# Minibinder replacements against an Eisenbergiella GGDEF domain-containing protein

Target, a GGDEF domain-containing protein from Eisenbergiella: MDYYSVERTACIPAAKASVRASEICILASIDELTGLYNRRYLGELLDKLCKGENAFAVFYMDLNHFKAVNDELGHAAGDAILKEASERMRSCAGGDNPTARIGGDEFVVVCPGSRLAEIKNMESRLREVIEKPFYVDGECRQLSLSIGIAVFPEDGKTYDSLMQKADHRMYQEKKKENQKKESRKK

Starting minibinder: SRALMRTRAARREFRREVRELFREIAANPGPLTPAERRAMGRKFDAILAKFGFSPSLRASRLRHFLNVIQ

Structure prediction before any mutation:
Amino acid sequence: MDYYSVERTACIPAAKASVRASEICILASIDELTGLYNRRYLGELLDKLCKGENAFAVFYMDLNHFKAVNDELGHAAGDAILKEASERMRSCAGGDNPTARIGGDEFVVVCPGSRLAEIKNMESRLREVIEKPFYVDGECRQLSLSIGIAVFPEDGKTYDSLMQKADHRMYQEKKKENQKKESRKK
Amino acid sequence: SRALMRTRAARREFRREVRELFREIAANPGPLTPAERRAMGRKFDAILAKFGFSPSLRASRLRHFLNVIQ
């Protein structure tokens, strides 16, 4: 019976609008350098998650020594590093844990749950995979992460407060690492 | 295929192929059946592979695509 076919035909304009919105969503969600989610999509995802009741952790990360790669080897080498770091993070995080690049060398992983053991395990794995050597233009480069972690809802109940807390914690690690290196040289 | 969308031309072609897939979806009136959804998913995955998305990226992007199309 073709009654359903008639109803589908009558709704074509609405179906096309919905399909157009879906197309835009897919194309607008991708960081074209790395293939990760971008900042815009991460914001939409976290806004939705913060309206729910399930706990999750945000891992806000920055690549230490990335500027030196750009300065010494050029932007093409820097882009290669970002692609490789993204692949390592993506593979480490797994298919269920959204991974995004939100700035030049800034990345976020989102993990469901708030169990401390699982959070520490993911943090250690992320550090380990990034600390493996990078090979670009026949050169070996050693990078590392500064990581700030925030847990919904304990560390914040909104996208902004949660990301600000994670960003602050990441920056404190970065500042401490710079001070430690400066002390050693003296 | 090994290098994810290296050039402006490659990125433009990726977007064009994704838009063409969504035109195919729009050409079918009404909701997609489960079999049709799986077929559209396979086509999207093939586009991702063509443009250099790694297996882990493909899995992630395919999940998002399937969620978005219903």

All structures and binding outcomes here were predicted by computation, and none was measured in an assay.

## Phe22 to Arg

Phe22, in the binder's first helix, lay against the helical target residues Val19, Ser22, Glu23 and Ile26. With Arg there, predicted affinity decreased sharply from that of the starting design, the initial incumbent. The candidate had no reliable binding position. A flexible, charged side chain was probably a poor cover for Val19 and Ile26, even with the acidic Glu23 nearby.

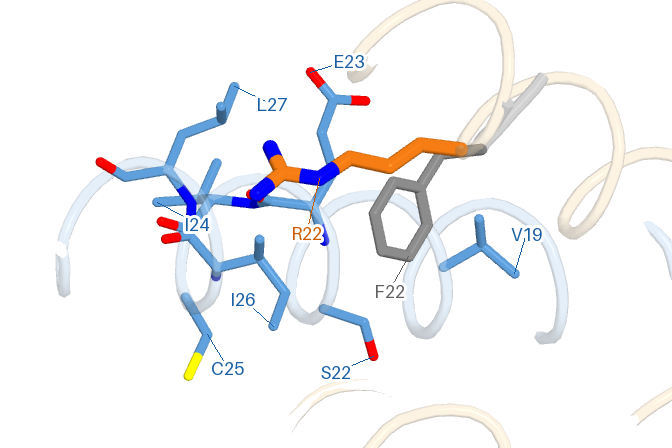
Phe22 to Arg, overlaid on the incumbent's pose near target Val19, Ser22, Glu23 and Ile26, with the old side chain gray, the new one orange and the target's residues blue. Dashes in these pictures mark polar contacts in a single prediction; the discussion ignores those that don't recur across predictions.

## Phe14 to Met and Arg15 to Gln

In the first helix, Phe14 touched target Ile30, while Arg15 rested on Leu27 and formed a salt bridge with Glu32. The candidate came out far behind in the prediction and could not be placed with confidence. Losing the ring, the charge or both may have been responsible.

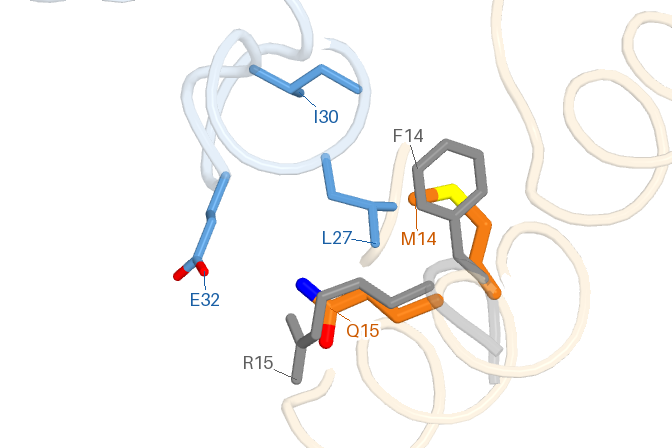
Phe14 to Met and Arg15 to Gln, with target Leu27, Ile30 and Glu32.

## Arg11 to Asn and Ala26 to Ile

These first-helix positions reached separate sites: Arg11 made a salt bridge with target Glu32, and Ala26 touched Val19. Computed binding went down steeply, leaving the pose uncertain. The short, neutral Asn could not form a salt bridge, and Ile may have crowded Val19, but the effects were not separated.

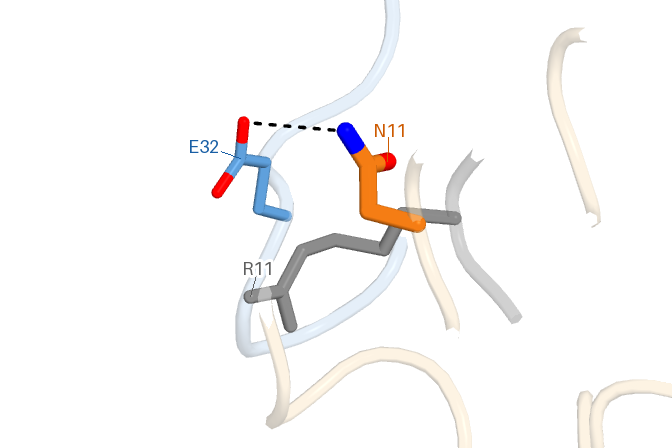
Arg11 to Asn, with target Glu32.

## Leu4 to Phe and Phe14 to Lys

Leu4, in the binder's opening loop, contacted target Thr34, and Phe14 covered Ile30. Replacing both was predicted to be strongly deleterious. No dependable complex emerged. Lys put a charge beside a hydrophobic target residue, a plausible cause, though the larger side chain at position 4 could also have mattered.

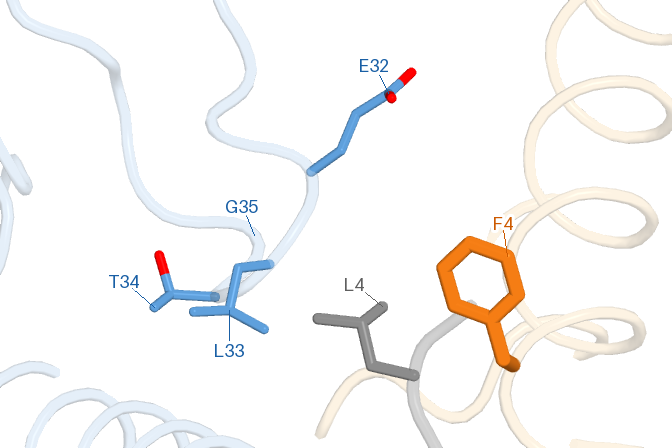
Leu4 to Phe, overlaid on the incumbent's pose beside target residues Glu32 to Gly35.

## Arg11 to Asn and Phe53 to Val

Arg11 paired with target Glu32, and Phe53, in the loop before the binder's third helix, lay on Gly35. Predicted affinity fell greatly, and the binding position was unresolved. Asn11 was common to this and an earlier losing candidate, but was never tested alone. Val may also have been too short to reach the backbone at Gly35.

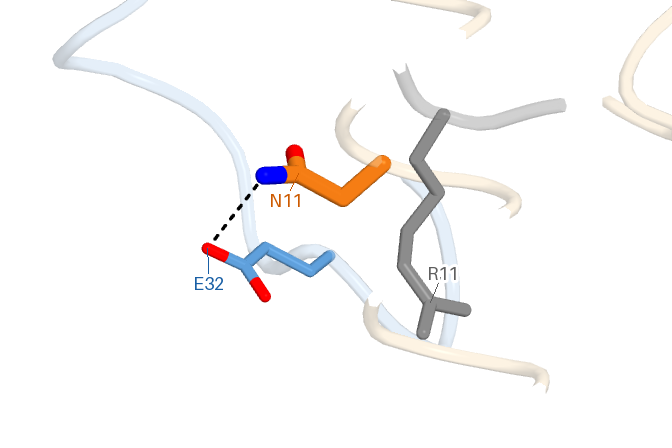
The Arg11 to Asn replacement beside target Glu32.

## Arg15 to Thr and Phe44 to Leu

Arg15 spanned target Leu27 and Glu32, while Phe44 reached Ile26 from the binder's second helix. This pair finished far behind the incumbent in the prediction, without a trustworthy pose. Thr lacked the reach and charge of Arg, and Leu offered less surface than Phe. Either could have loosened the interface.

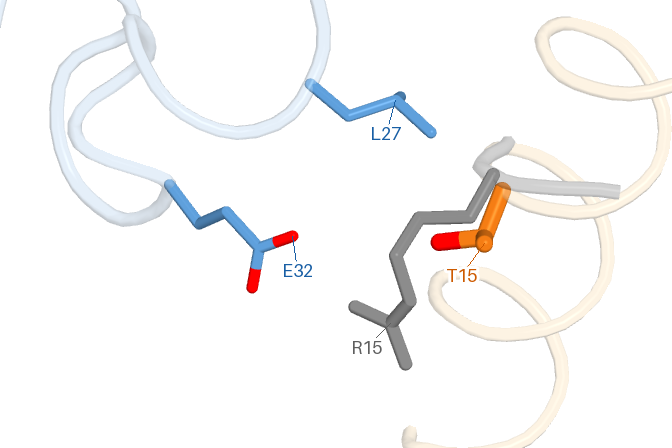
Arg15 to Thr, overlaid on the incumbent's pose near target Leu27 and Glu32.

## Leu57 to Ile

Leu57, in the third helix, sat against target Gly35, Leu36 and Arg90. Predicted affinity increased with Ile, and this candidate became the incumbent.

Ile57 kept the same partners. Elsewhere, binder Arg15 gained packing against target Glu32, and Phe53 against Thr34. Binder Leu4 left Thr34, and Ser54 exchanged its hydrogen bond to target Glu87 for simple contact. Ile is as large and hydrophobic as Leu but branches nearer the backbone, which may have seated this region better.

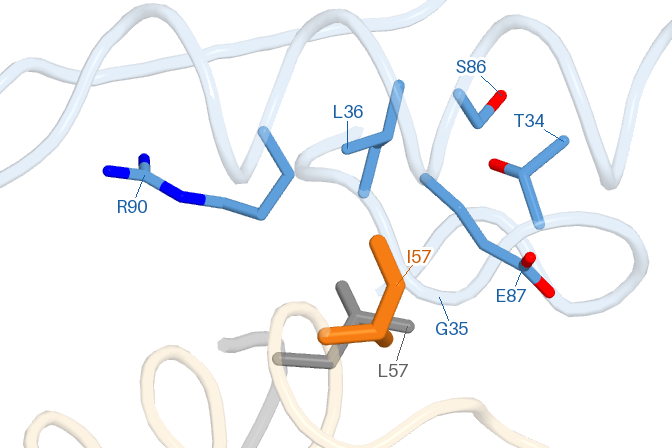
Leu57 to Ile, with target Gly35, Leu36, Glu87 and Arg90.

## Met5 to Asn

Met5, in the opening loop, leaned on target Glu32. The replacement was predicted to be roughly neutral and was not carried forward.

Asn5 had no lasting contact with the target, while binder Ser54 and Ser56 picked up hydrogen bonds to target Glu87. The Met5 contact probably contributed little, unless those distant gains offset its loss.

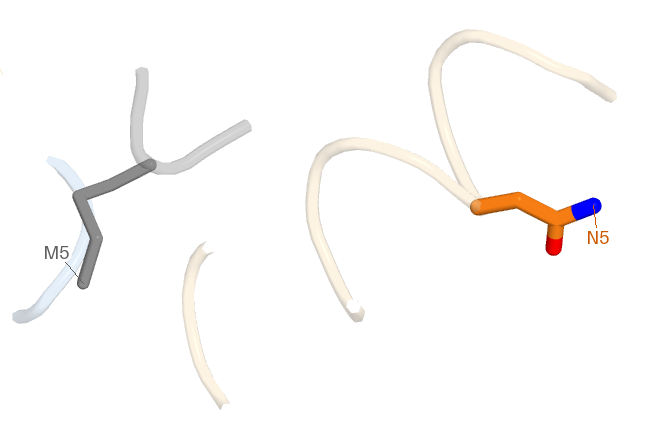
Met5 to Asn, with the old binder overlaid on the new pose and no target residue near enough to draw.

## Phe14 to Tyr and Ser54 to Ala

Phe14 lay on target Ile30, and Ser54, in the loop before the third helix, touched Glu87. Computed binding went up, and both replacements joined Ile57 in the new incumbent.

Tyr14 and Ala54 retained those partners. Binder Arg6 gained a salt bridge with target Asp79, and Ser56 hydrogen-bonded to Glu87, with its backbone also taking part, while Arg15 lost its packing against Glu32. Tyr preserved the ring that Met and Lys had lacked, and Ala removed a hydroxyl that was no longer bonding to Glu87. Both seemed chemically compatible with their sites, but neither could be credited alone.

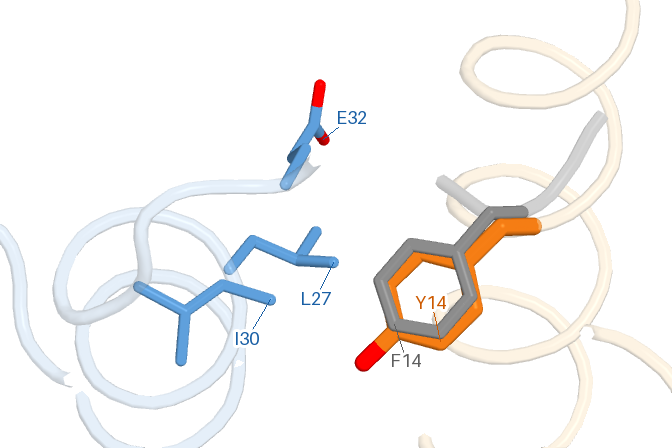
Phe14 to Tyr, with target Leu27, Ile30 and Glu32.

## Val18 to Leu and Phe53 to Tyr

Val18, in the first helix, touched target Leu27, and Phe53 covered Thr34 and Gly35. The prediction put this candidate far behind the incumbent.

Both new residues kept those contacts. Tyr53 added a hydrogen bond to the backbone of target Glu32, and binder Ser56 added one to Ser91. However, the binder lost the Arg19 salt bridge to target Glu23, the Arg6 contact with Ala76 and the Ser56 backbone bond to Glu87. The extra bulk may have shifted the binder, although the contacts did not fully explain so large a drop.

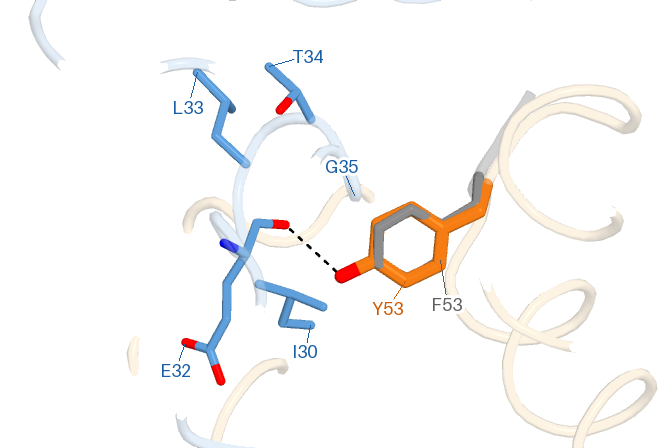
Phe53 to Tyr, with target Glu32, Thr34 and Gly35.

## Val18 to Tyr and Arg63 to Thr

Val18 rested on target Leu27, whereas Arg63, in the third helix, only grazed Gly95. Predicted affinity decreased heavily, and no convincing pose remained. Crowding by Tyr18 was a reasonable suspect, since both candidates that enlarged this position fared badly, but each carried a second replacement.

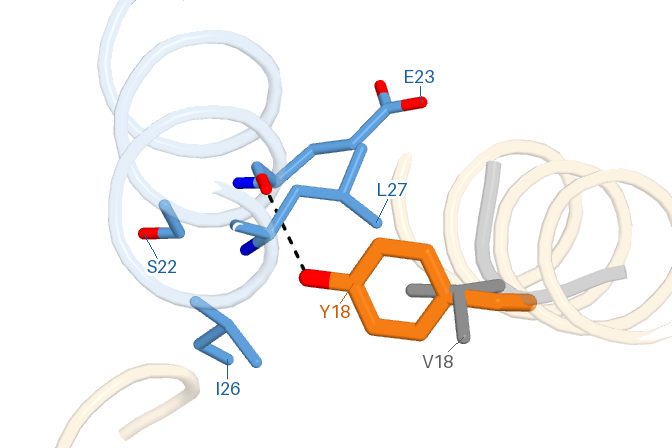
Val18 to Tyr, with target Ser22, Glu23, Ile26 and Leu27.

## Arg19 to Lys and Phe22 to Trp

Arg19, in the first helix, lay along target Glu23 and Leu27 and made a salt bridge with Glu23. Phe22 covered the adjoining patch of Val19, Ser22, Glu23 and Ile26. Together the replacements were predicted to be highly deleterious, with no well-defined complex. Charge and aromatic character were both preserved, so the site may have depended on shape: Trp is bulkier than Phe, and Lys lacks the broad, flat tip of Arg.

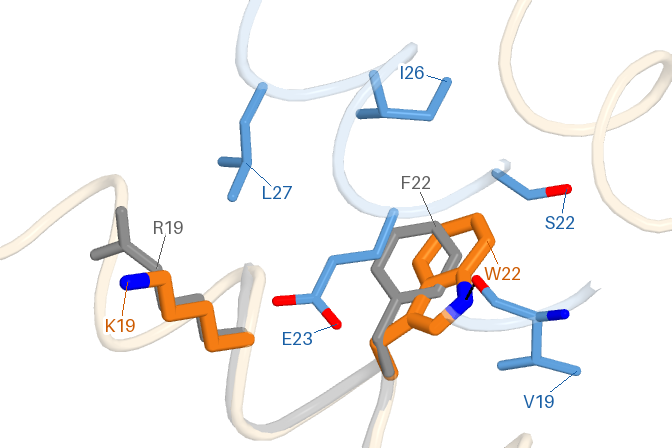
Arg19 to Lys and Phe22 to Trp, with target Val19, Glu23, Ile26 and Leu27.

## Phe53 to Pro

Phe53 lay across Thr34 and Gly35 in the target's loop. With this single replacement, computed binding dropped steeply and the binder's placement became uncertain. Pro removed the ring that covered the target's backbone and restricted the binder's own loop, and either effect could explain the loss.

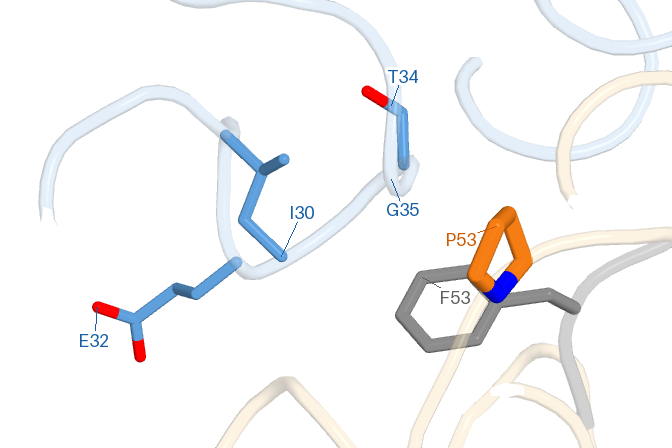
Phe53 to Pro, with target Ile30, Glu32, Thr34 and Gly35.

## Ile57 to Tyr and Arg61 to Asn

In the third helix, Ile57 contacted target Gly35, Leu36, Ser86 and Arg90, with a backbone hydrogen bond to Glu87. Arg61 hydrogen-bonded to target Ser29 and rested on Ile30. The candidate came out far behind in the prediction and had no credible docking position. Tyr may have overfilled a space suited to Leu or Ile, and Asn was probably too short to take over from Arg.

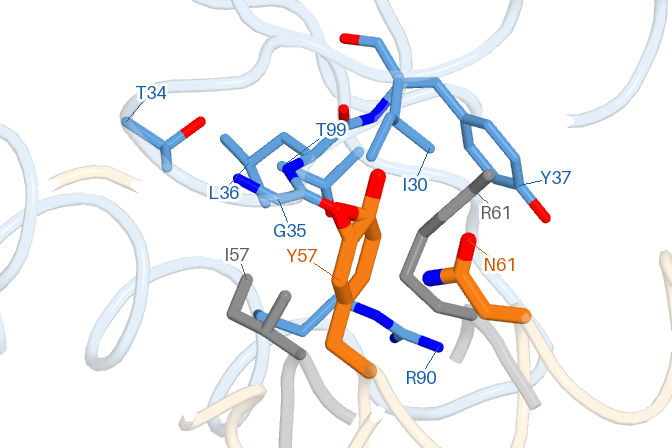
Ile57 to Tyr and Arg61 to Asn, with target Ile30, Gly35, Leu36 and Arg90.

## Arg19 to Met and Phe22 to Ile

Arg19 paired with target Glu23 and touched Leu27, beside Phe22 on the patch around Val19 and Ile26. Predicted affinity decreased markedly, and the pose could not be established. Met gave up the salt bridge and Ile the flat ring, so hydrophobic character at these two positions was apparently not enough.

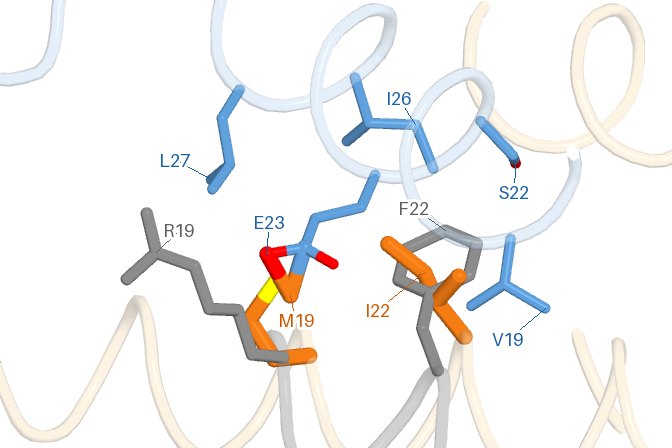
Arg19 to Met and Phe22 to Ile, with target Val19, Glu23, Ile26 and Leu27.

## The final design

The best design carried Phe14 to Tyr, Ser54 to Ala and Leu57 to Ile. It came out far ahead of the start in the prediction, with a confidently modelled interface.

Final sequence: SRALMRTRAARREYRREVRELFREIAANPGPLTPAERRAMGRKFDAILAKFGFAPSIRASRLRHFLNVIQ

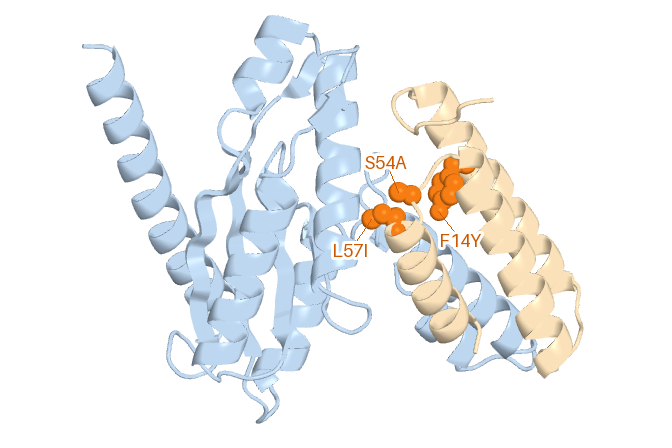
The whole final complex, with the target pale blue, the binder pale orange and the side chains that differ from the start as orange spheres.

## What the predictions favored

The predictions favored hydrophobic cover for target Val19, Ile26, Leu27 and Ile30. That meant Phe at binder position 22, a compact Val at 18 and an aromatic ring at 14. Binder Phe44, His64, Phe65 and Val68 also gathered around Ile26, though only Phe44 was varied. At the target's loop from Thr34 to Leu36, the preference was for Phe at binder position 53 and Ile at 57, with the small Ala54 accepted beside Glu87.

Polar contacts surrounded this packing. Binder Arg11 and Arg15 met target Glu32, Arg19 met Glu23, Arg6 met Asp79, Arg61 met Ser29, and Ser56 met Glu87. Met5 appeared dispensable.

The clearest changes to avoid were Arg at position 22 and Pro at 53, each predicted to be strongly deleterious on its own. Paired replacements argued less directly against enlarging positions 18, 26 and 57, removing the ring at 14, or replacing the arginines at 11, 15, 19 and 61. The predicted gains came from small changes that preserved the existing packing, although conservative replacements and an added hydrogen bond did not guarantee one.